Substitutions in a minibinder against a Myxococcota Rieske 2Fe-2S domain-containing protein

Target Rieske protein: MTWHAVAKVGDVKRGDVLAVAVAGTDIVVGLDGDRYFATQRKCVHRGGDLVEGIISRGHIICPQHGWRFSTETGKTPEPSELCLVTYAVRVVEERIEVELKEGSECPPSA

Starting minibinder, 69 residues: NPFLRGYAERMIPVYRRVVRESDNEELSYIARALVRSNERYLSGEISEEKYVRRHRVFDGFFQIILAAQ

The two are predicted to dock like this:
Amino acid sequence: MTWHAVAKVGDVKRGDVLAVAVAGTDIVVGLDGDRYFATQRKCVHRGGDLVEGIISRGHIICPQHGWRFSTETGKTPEPSELCLVTYAVRVVEERIEVELKEGSECPPSA
Amino acid sequence: NPFLRGYAERMIPVYRRVVRESDNEELSYIARALVRSNERYLSGEISEEKYVRRHRVFDGFFQIILAAQ
């Protein structure tokens, strides 16, 4: 159980996502309003790159087919059991830190 | 495709104006993504196929949010 510094607060603007590789895991870190979030980088639908996605209404939207995933839970309103892995995020002294322990409410198997 | 490139060029200032002037944060975020997508297409960083797919997604959400204002 370890927190990893992945960016500084100034590196991520509202509505943007940043790609980071952390301990061999590719993730994105984004800012949805005032709340930082982190998810897996590869979209679970067809492998679209979420660093190129957009944030809207509490969801990150994959640019490939427009699937939306909750930035909090990884769940999608699409008719699917697919779920995006999310990670816990905190800010410590202007550092954005991520814990690579799965924080998603999505079941790990479906 | 000179018609698609012309479209992409004309729309960049439109989306940039939204980024600069809109009070709707969500609309502004999508407009930024649209500018980026158009610029990457014009520079050759992304293919026409990838651009068209992304544009349909992003502009679709842009129009939905614009209509809801």
């Amino acid at each position: 159980m370890t927190w990893h510094a992945v960016a500084k607060v100034g590196d991520v603007k509202r509505g943007d996502v940043l790609a980071v590789a952390v301990a061999g895991t590719d993730i994105v870190v984004g800012l949805d309003g005032d709340r930082y979030f982190a998810t897996q980088r590869k979209c679970v639908h067809r492998g679209g790159d979420l660093v190129e996605g957009i944030i809207s209404r509490g969801h990150i939207i994959c640019p490939q087919h427009g699937w939306r995933f909750s930035t909090e839970t990884g769940k999608t309103p699409e008719p699917s059991e697919l779920c995006l892995v999310t990670y816990a995020v905190r800010v410590v002294e202007e550092r954005i830190e991520v814990e690579l322990k799965e924080g998603s409410e999505c079941p790990p198997s479906a | 495709n000179p018609f698609l490139r012309g479209y992409a060029e004309r729309m960049i200032p439109v989306y940039r104006r939204v980024v600069r002037e809109s009070d709707n944060e969500e609309l502004s975020y999508i407009a930024r993504a649209l500018v980026r997508s158009n610029e990457r297409y014009l520079s050759g960083e992304i293919s026409e196929e990838k651009y068209v797919r992304r544009h349909r997604v992003f502009d679709g959400f842009f129009q939905i949010i614009l209509a809801a204002q």

The site on the target combined a hydrophobic patch, made of the strand residues Ile54 and Ile61 and the loop residue Pro63, with the charged side chains of Arg14, Asp16, Glu52, Arg57 and Arg68. The binder lay against it with helices 2 and 3. All structures and binding outcomes here were computed, with no affinity measurements behind them. Each step made substitutions in the working design, the highest-ranked binder up to that point.

Step 1, F61V/I65V, improved predicted binding. On helix 3, binder Phe61 had rested against target Ile61 and Arg68, whereas the smaller Val61 met target Ile54 and Ile61. Binder Phe58 also gained contact with target Gly53. Position 65 only grazed target Ser56 and Arg57, before and after. Valine may have fitted the two isoleucines more closely, although neither substitution was tested alone. Both were carried forward.

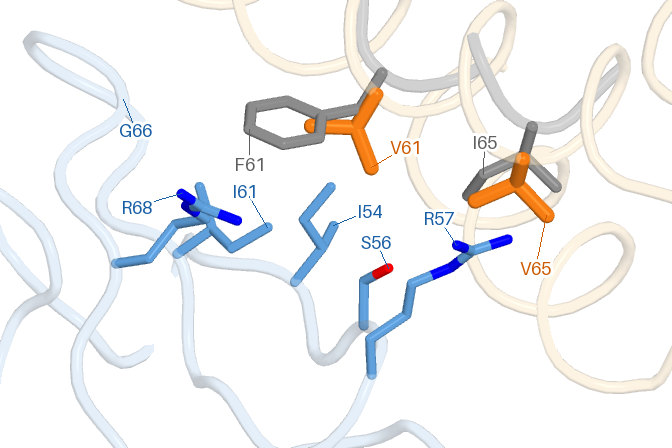
F61V/I65V near target Ile54, Ser56, Arg57, Ile61 and Arg68, with old side chains in gray, new ones in orange and target residues in blue. Here and below, any dashes link polar atoms that lie close in one sampled model; the discussion ignores those that don't recur across predictions.

Step 2, E26H/Y29Q, gave a poorer predicted binder. On helix 2, Glu26 had hydrogen-bonded to target Ser56 and the Arg57 backbone and paired with the Arg57 side chain, while Tyr29 lay against target Arg14 and Gly15. The variant docked differently, with His26 at target Gly66 and Arg68 and Gln29 hydrogen-bonding to target Ser56, Arg57, His59 and Arg68. These new bonds apparently did not make up for the original arrangement, and the pair was dropped.

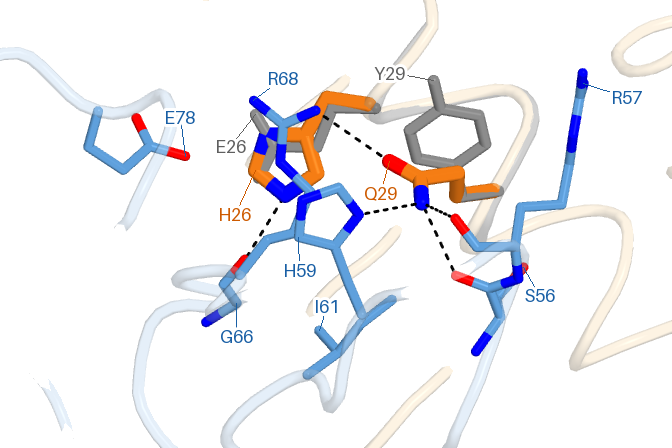
E26H/Y29Q with target Ser56, Arg57, His59, Gly66 and Arg68, the old binder superimposed on the new pose.

In step 3, I30T/V65K ranked far lower. Binder Ile30, on helix 2, had covered target Ile54, and Val65 had sat at the edge of target Ser56 and Arg57. The variant could not be placed reliably on the target. Threonine may have weakened a hydrophobic contact, and lysine may have been repelled by Arg57, but their effects could not be separated.

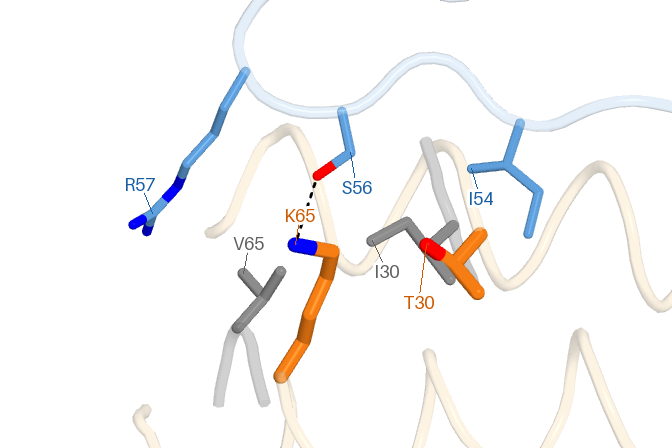
I30T/V65K with target Ile54, Ser56 and Arg57.

R32Q/R40H, in step 4, reduced predicted binding. Both arginines projected from helix 2. Arg32 had formed a salt bridge with target Asp16 and a hydrogen bond to the backbone of target Arg14, and Arg40 had paired with target Glu52. Neither replacement held a stable contact, probably because glutamine and histidine are shorter and largely uncharged. The working design kept both arginines at this step.

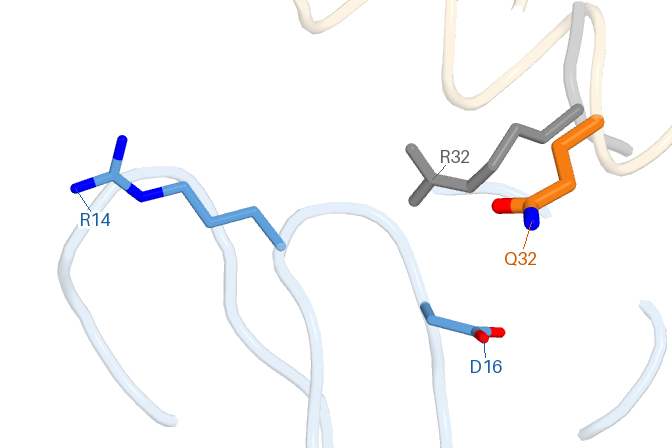
R32Q with target Arg14 and Asp16.

Step 5 introduced R36D, and the variant ranked lower. In the working design, Arg36 on helix 2 formed a salt bridge with target Asp16. With aspartate there, the binder shifted and position 36 only brushed target Ser56. Binder Tyr29, Arg53 and Val57 lost their contacts with target Arg14, Gln64 and His65, respectively. Turning an attraction to Asp16 into a repulsion plausibly unsettled both helices.

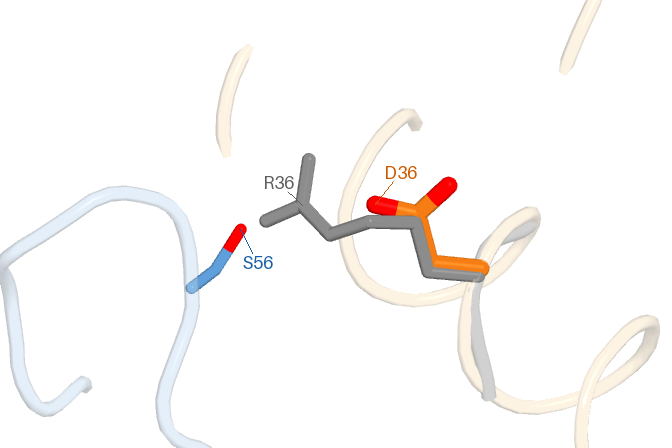
R36D with target Ser56, the old binder overlaid on the new pose.

With E26W in step 6, predicted binding was greatly reduced. Binder Glu26 had engaged target Ser56 and Arg57 through hydrogen bonds and a salt bridge, and no dependable docking emerged with tryptophan in its place. The bulky ring could not accept hydrogen bonds as a carboxylate does, and it was probably a poor match for this polar spot.

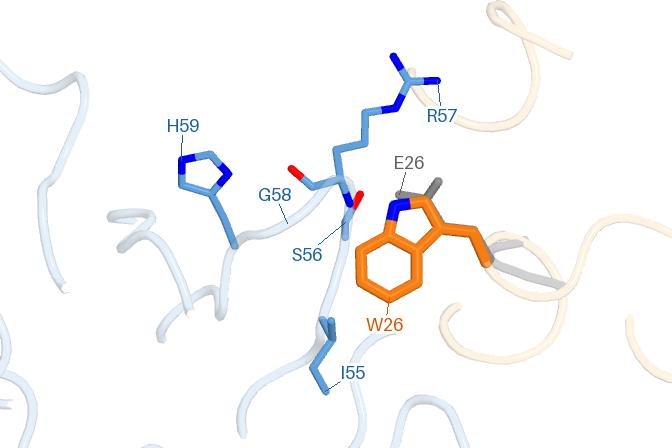
E26W with target Ile55 through His59, the variant superimposed on the earlier design's pose.

Step 7, R53K, left predicted binding essentially unchanged. Arg53 on helix 3 had leaned on target Gln64, while the lysine made only glancing contact with target Pro63. The charge was preserved, and the Gln64 contact seemed to contribute little. The substitution was not adopted.

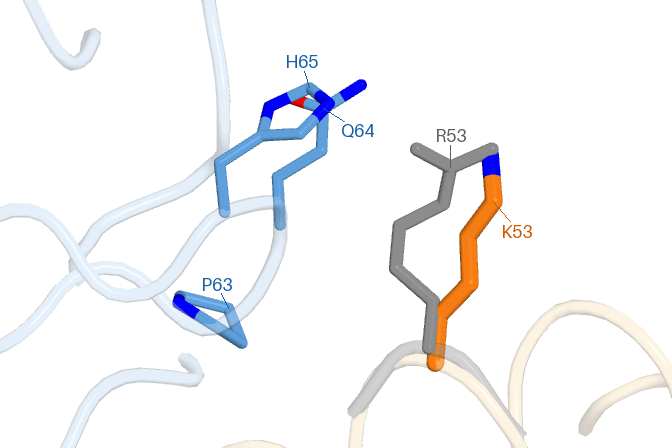
R53K with target Pro63, Gln64 and His65.

In step 8, R40K produced a better predicted binder. Lys40 on helix 2 formed a salt bridge with target Glu52, just as arginine had, so the contacts did not explain the gain. Lysine's shorter reach and compact charged group may have suited the spacing. The variant became the working design.

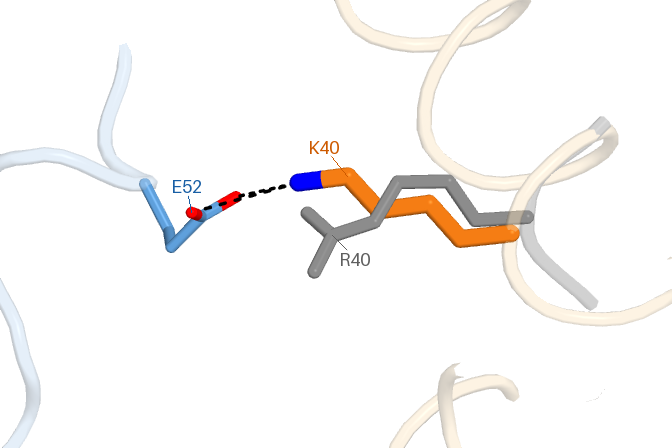
R40K with target Glu52.

V61W/V65D, in step 9, ranked far lower. Binder Trp61 touched target Ile61 and Arg68, as the original phenylalanine had, and gave up valine's contact with target Ile54. Binder Asp65 gained a hydrogen bond to target Ser56 and a salt bridge with target Arg57, while binder Glu26 lost its own bridge to that arginine. Together with step 1, this suggested that a large aromatic fitted poorly at 61, though position 65 changed both times. Both valines stayed.

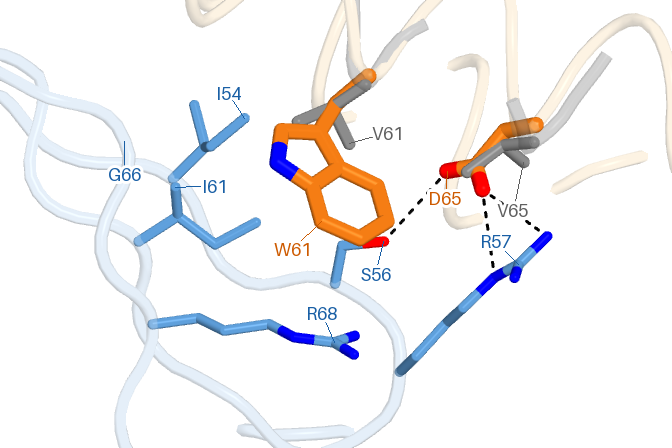
V61W/V65D with target Ile54, Ser56, Arg57, Ile61 and Arg68.

Step 10, R36L, reduced predicted binding. Leucine made no lasting contact where Arg36 had paired with target Asp16, and binder Arg32, one helical turn away, lost its hydrogen bond to the target Arg14 backbone. Since a neutral residue fell short here as an acidic one had, the arginine itself appeared to be useful, and it was retained.

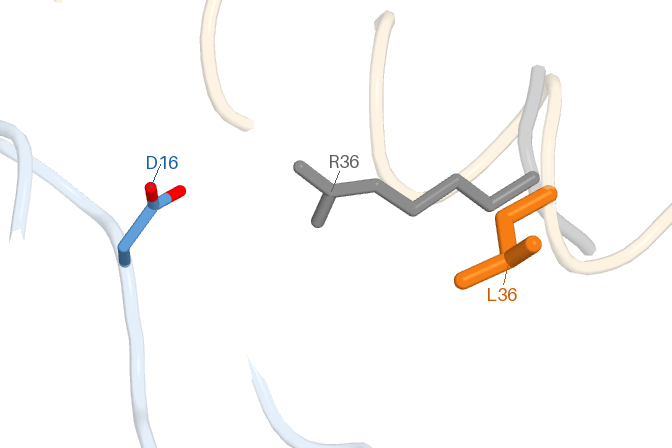
R36L with target Asp16.

Step 11 repeated R53K, now alongside Lys40, and predicted binding stayed about the same. Arginine's contact with target Gln64 gave way to faint contacts along target Pro63, Gln64 and His65. This position seemed to tolerate either basic residue, and the working design kept arginine.

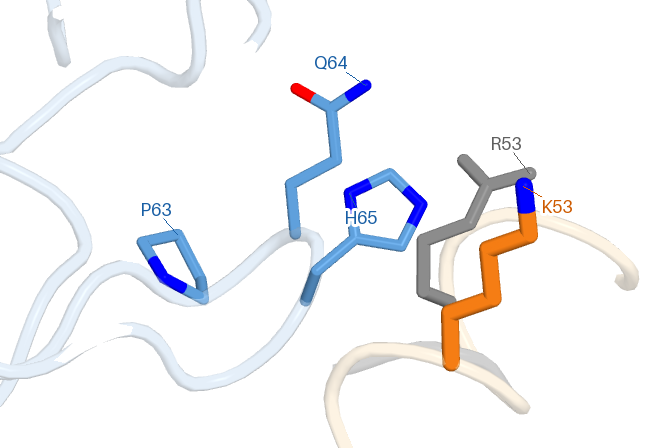
R53K beside target Pro63, Gln64 and His65.

In step 12, I64E ranked higher. Ile64 on helix 3 had made no consistent contact, but glutamate formed salt bridges with both target Arg57 and Arg68. Binder Glu26 lost its bridge to Arg57 while keeping its hydrogen bonds. Engaging two arginines from a previously idle position apparently outweighed that loss, and Glu64 was carried forward.

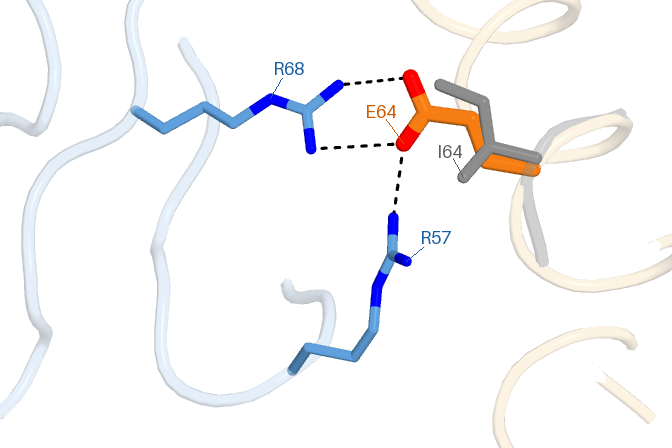
I64E with target Arg57 and Arg68.

R54P made a poorer predicted binder in step 13. Arg54 on helix 3 had both paired with target Glu52 and rested on target Pro63. Proline kept only the Pro63 contact, and binder Val57 lost touch with target His65. Besides removing a charge, proline may have distorted the helix, since it lacks a backbone amide hydrogen. Arg54 stayed.

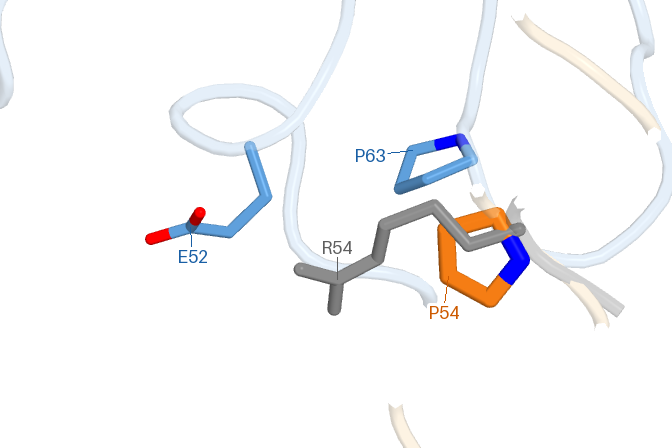
R54P with target Glu52 and Pro63.

Step 14, V57F, sharply reduced predicted binding. Val57 on helix 3 had sat against target His65 and Gly66, and phenylalanine kept both contacts while adding target Gln64. The contacts alone did not account for the drop. One possibility was that the ring was too large for a spot so close to the target backbone. Valine was retained.

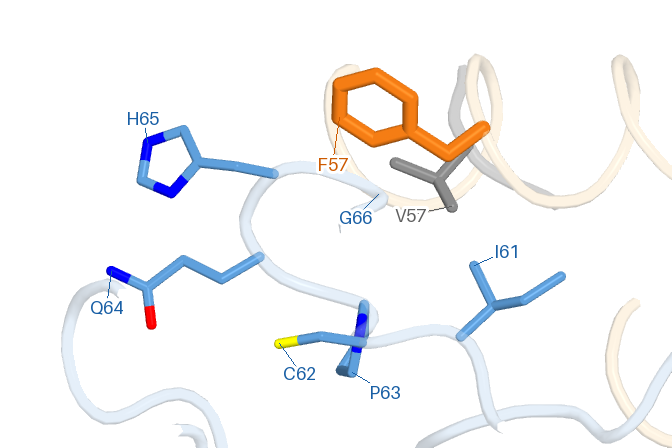
V57F with target Ile61 through Gly66.

In step 15, Y29R/E64R gave a much poorer predicted binder. Arg29 kept tyrosine's contact with target Gly15 but lost target Arg14, and Arg64 held neither of glutamate's salt bridges. Binder Glu26 regained its bridge to target Arg57 but lost the hydrogen bond to that residue's backbone, and binder Arg32 lost its bridge to target Asp16. Each substitution put a positive charge near a target arginine, so repulsion at either site could have contributed. Neither was kept.

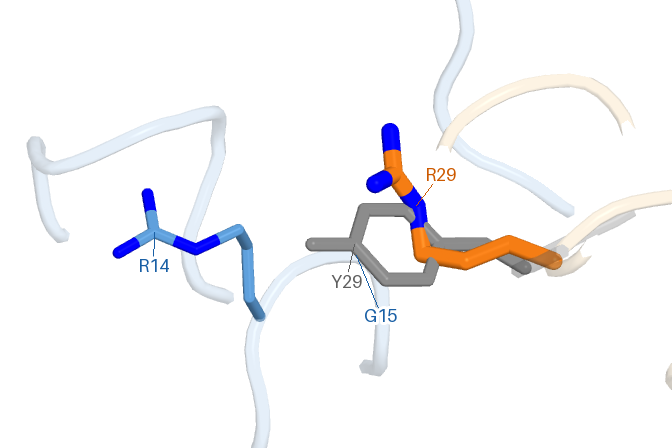
Y29R with target Arg14 and Gly15.

I30M/E64Q, in step 16, ranked far lower. Met30 only skimmed target Ile54, against which isoleucine had packed, and Gln64 replaced two salt bridges with a marginal contact to target Arg68. Binder Glu26 recovered its bridge to target Arg57, but binder Arg54 and Phe58 lost contact with target Pro63 and Gly53, respectively. Looser packing and the missing charge were both plausible causes, and the pair was dropped.

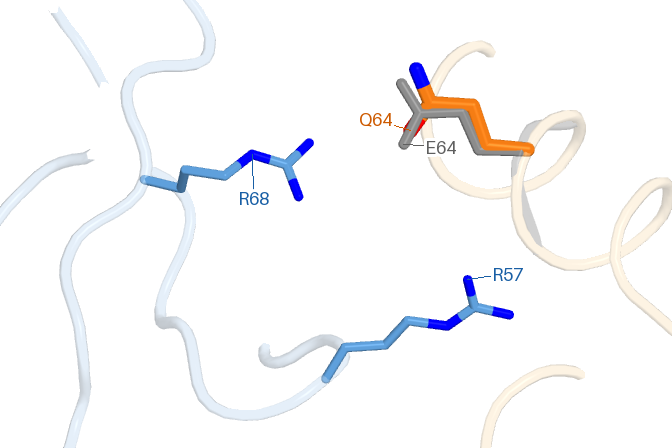
E64Q with target Arg57 and Arg68.

Step 17, R36P, reduced predicted binding. The salt bridge to target Asp16 disappeared, as did the one between binder Lys40 and target Glu52. On helix 3, Val57 gained contact with target Pro63, while Arg54 lost it and Phe58 lost target Gly53. Proline may have disturbed helix 2, but the loss common to all three replacements at 36 was arginine's pairing with Asp16. The working design stayed as it was.

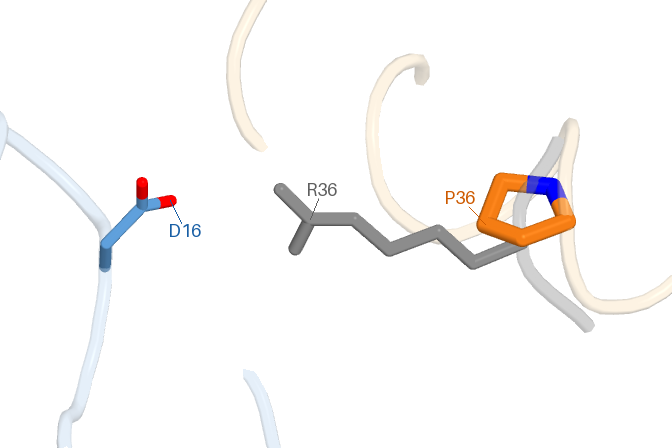
R36P with target Asp16.

The best design overall was the one from step 12, carrying R40K/F61V/I64E/I65V. It ranked far higher than the start, and its interface was predicted with confidence.

Final sequence: NPFLRGYAERMIPVYRRVVRESDNEELSYIARALVRSNEKYLSGEISEEKYVRRHRVFDGVFQEVLAAQ

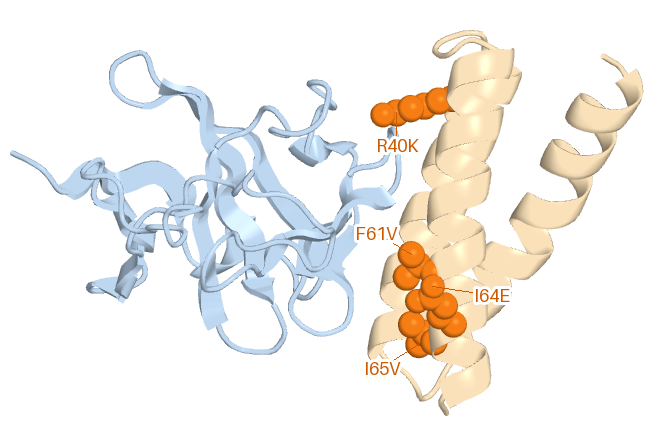
The final complex, with the target in pale blue, the binder in pale orange and side chains that differ from the start as orange spheres.

Against this target, the predictions favored a closely fitted hydrophobic center. Binder Ile30, Phe58 and Val61 shared target Ile54, with Phe58 also reaching target Pro63 and Val61 reaching target Ile61. Binder Val57 lay on target His65 and Gly66, and Tyr29 on target Arg14 and Gly15. Branched aliphatic side chains were preferred at 30, 57 and 61, although only position 57 was tested alone, and Phe58 was never varied.

Around that center, the predictions favored complementary charges. On the binder, that meant arginines at 32 and 36 facing target Asp16, Lys40 and Arg54 facing target Glu52, and Glu64 facing target Arg57 and Arg68. Binder Glu26 supplied hydrogen bonds to target Ser56 and the Arg57 backbone, and the untested Glu25 paired with target Arg14. Position 53 accepted arginine or lysine. The changes to avoid were large aromatics at 26, 57 and probably 61, proline at the helical positions 36 and 54, and removal or reversal of the charges facing the target's acidic and basic residues.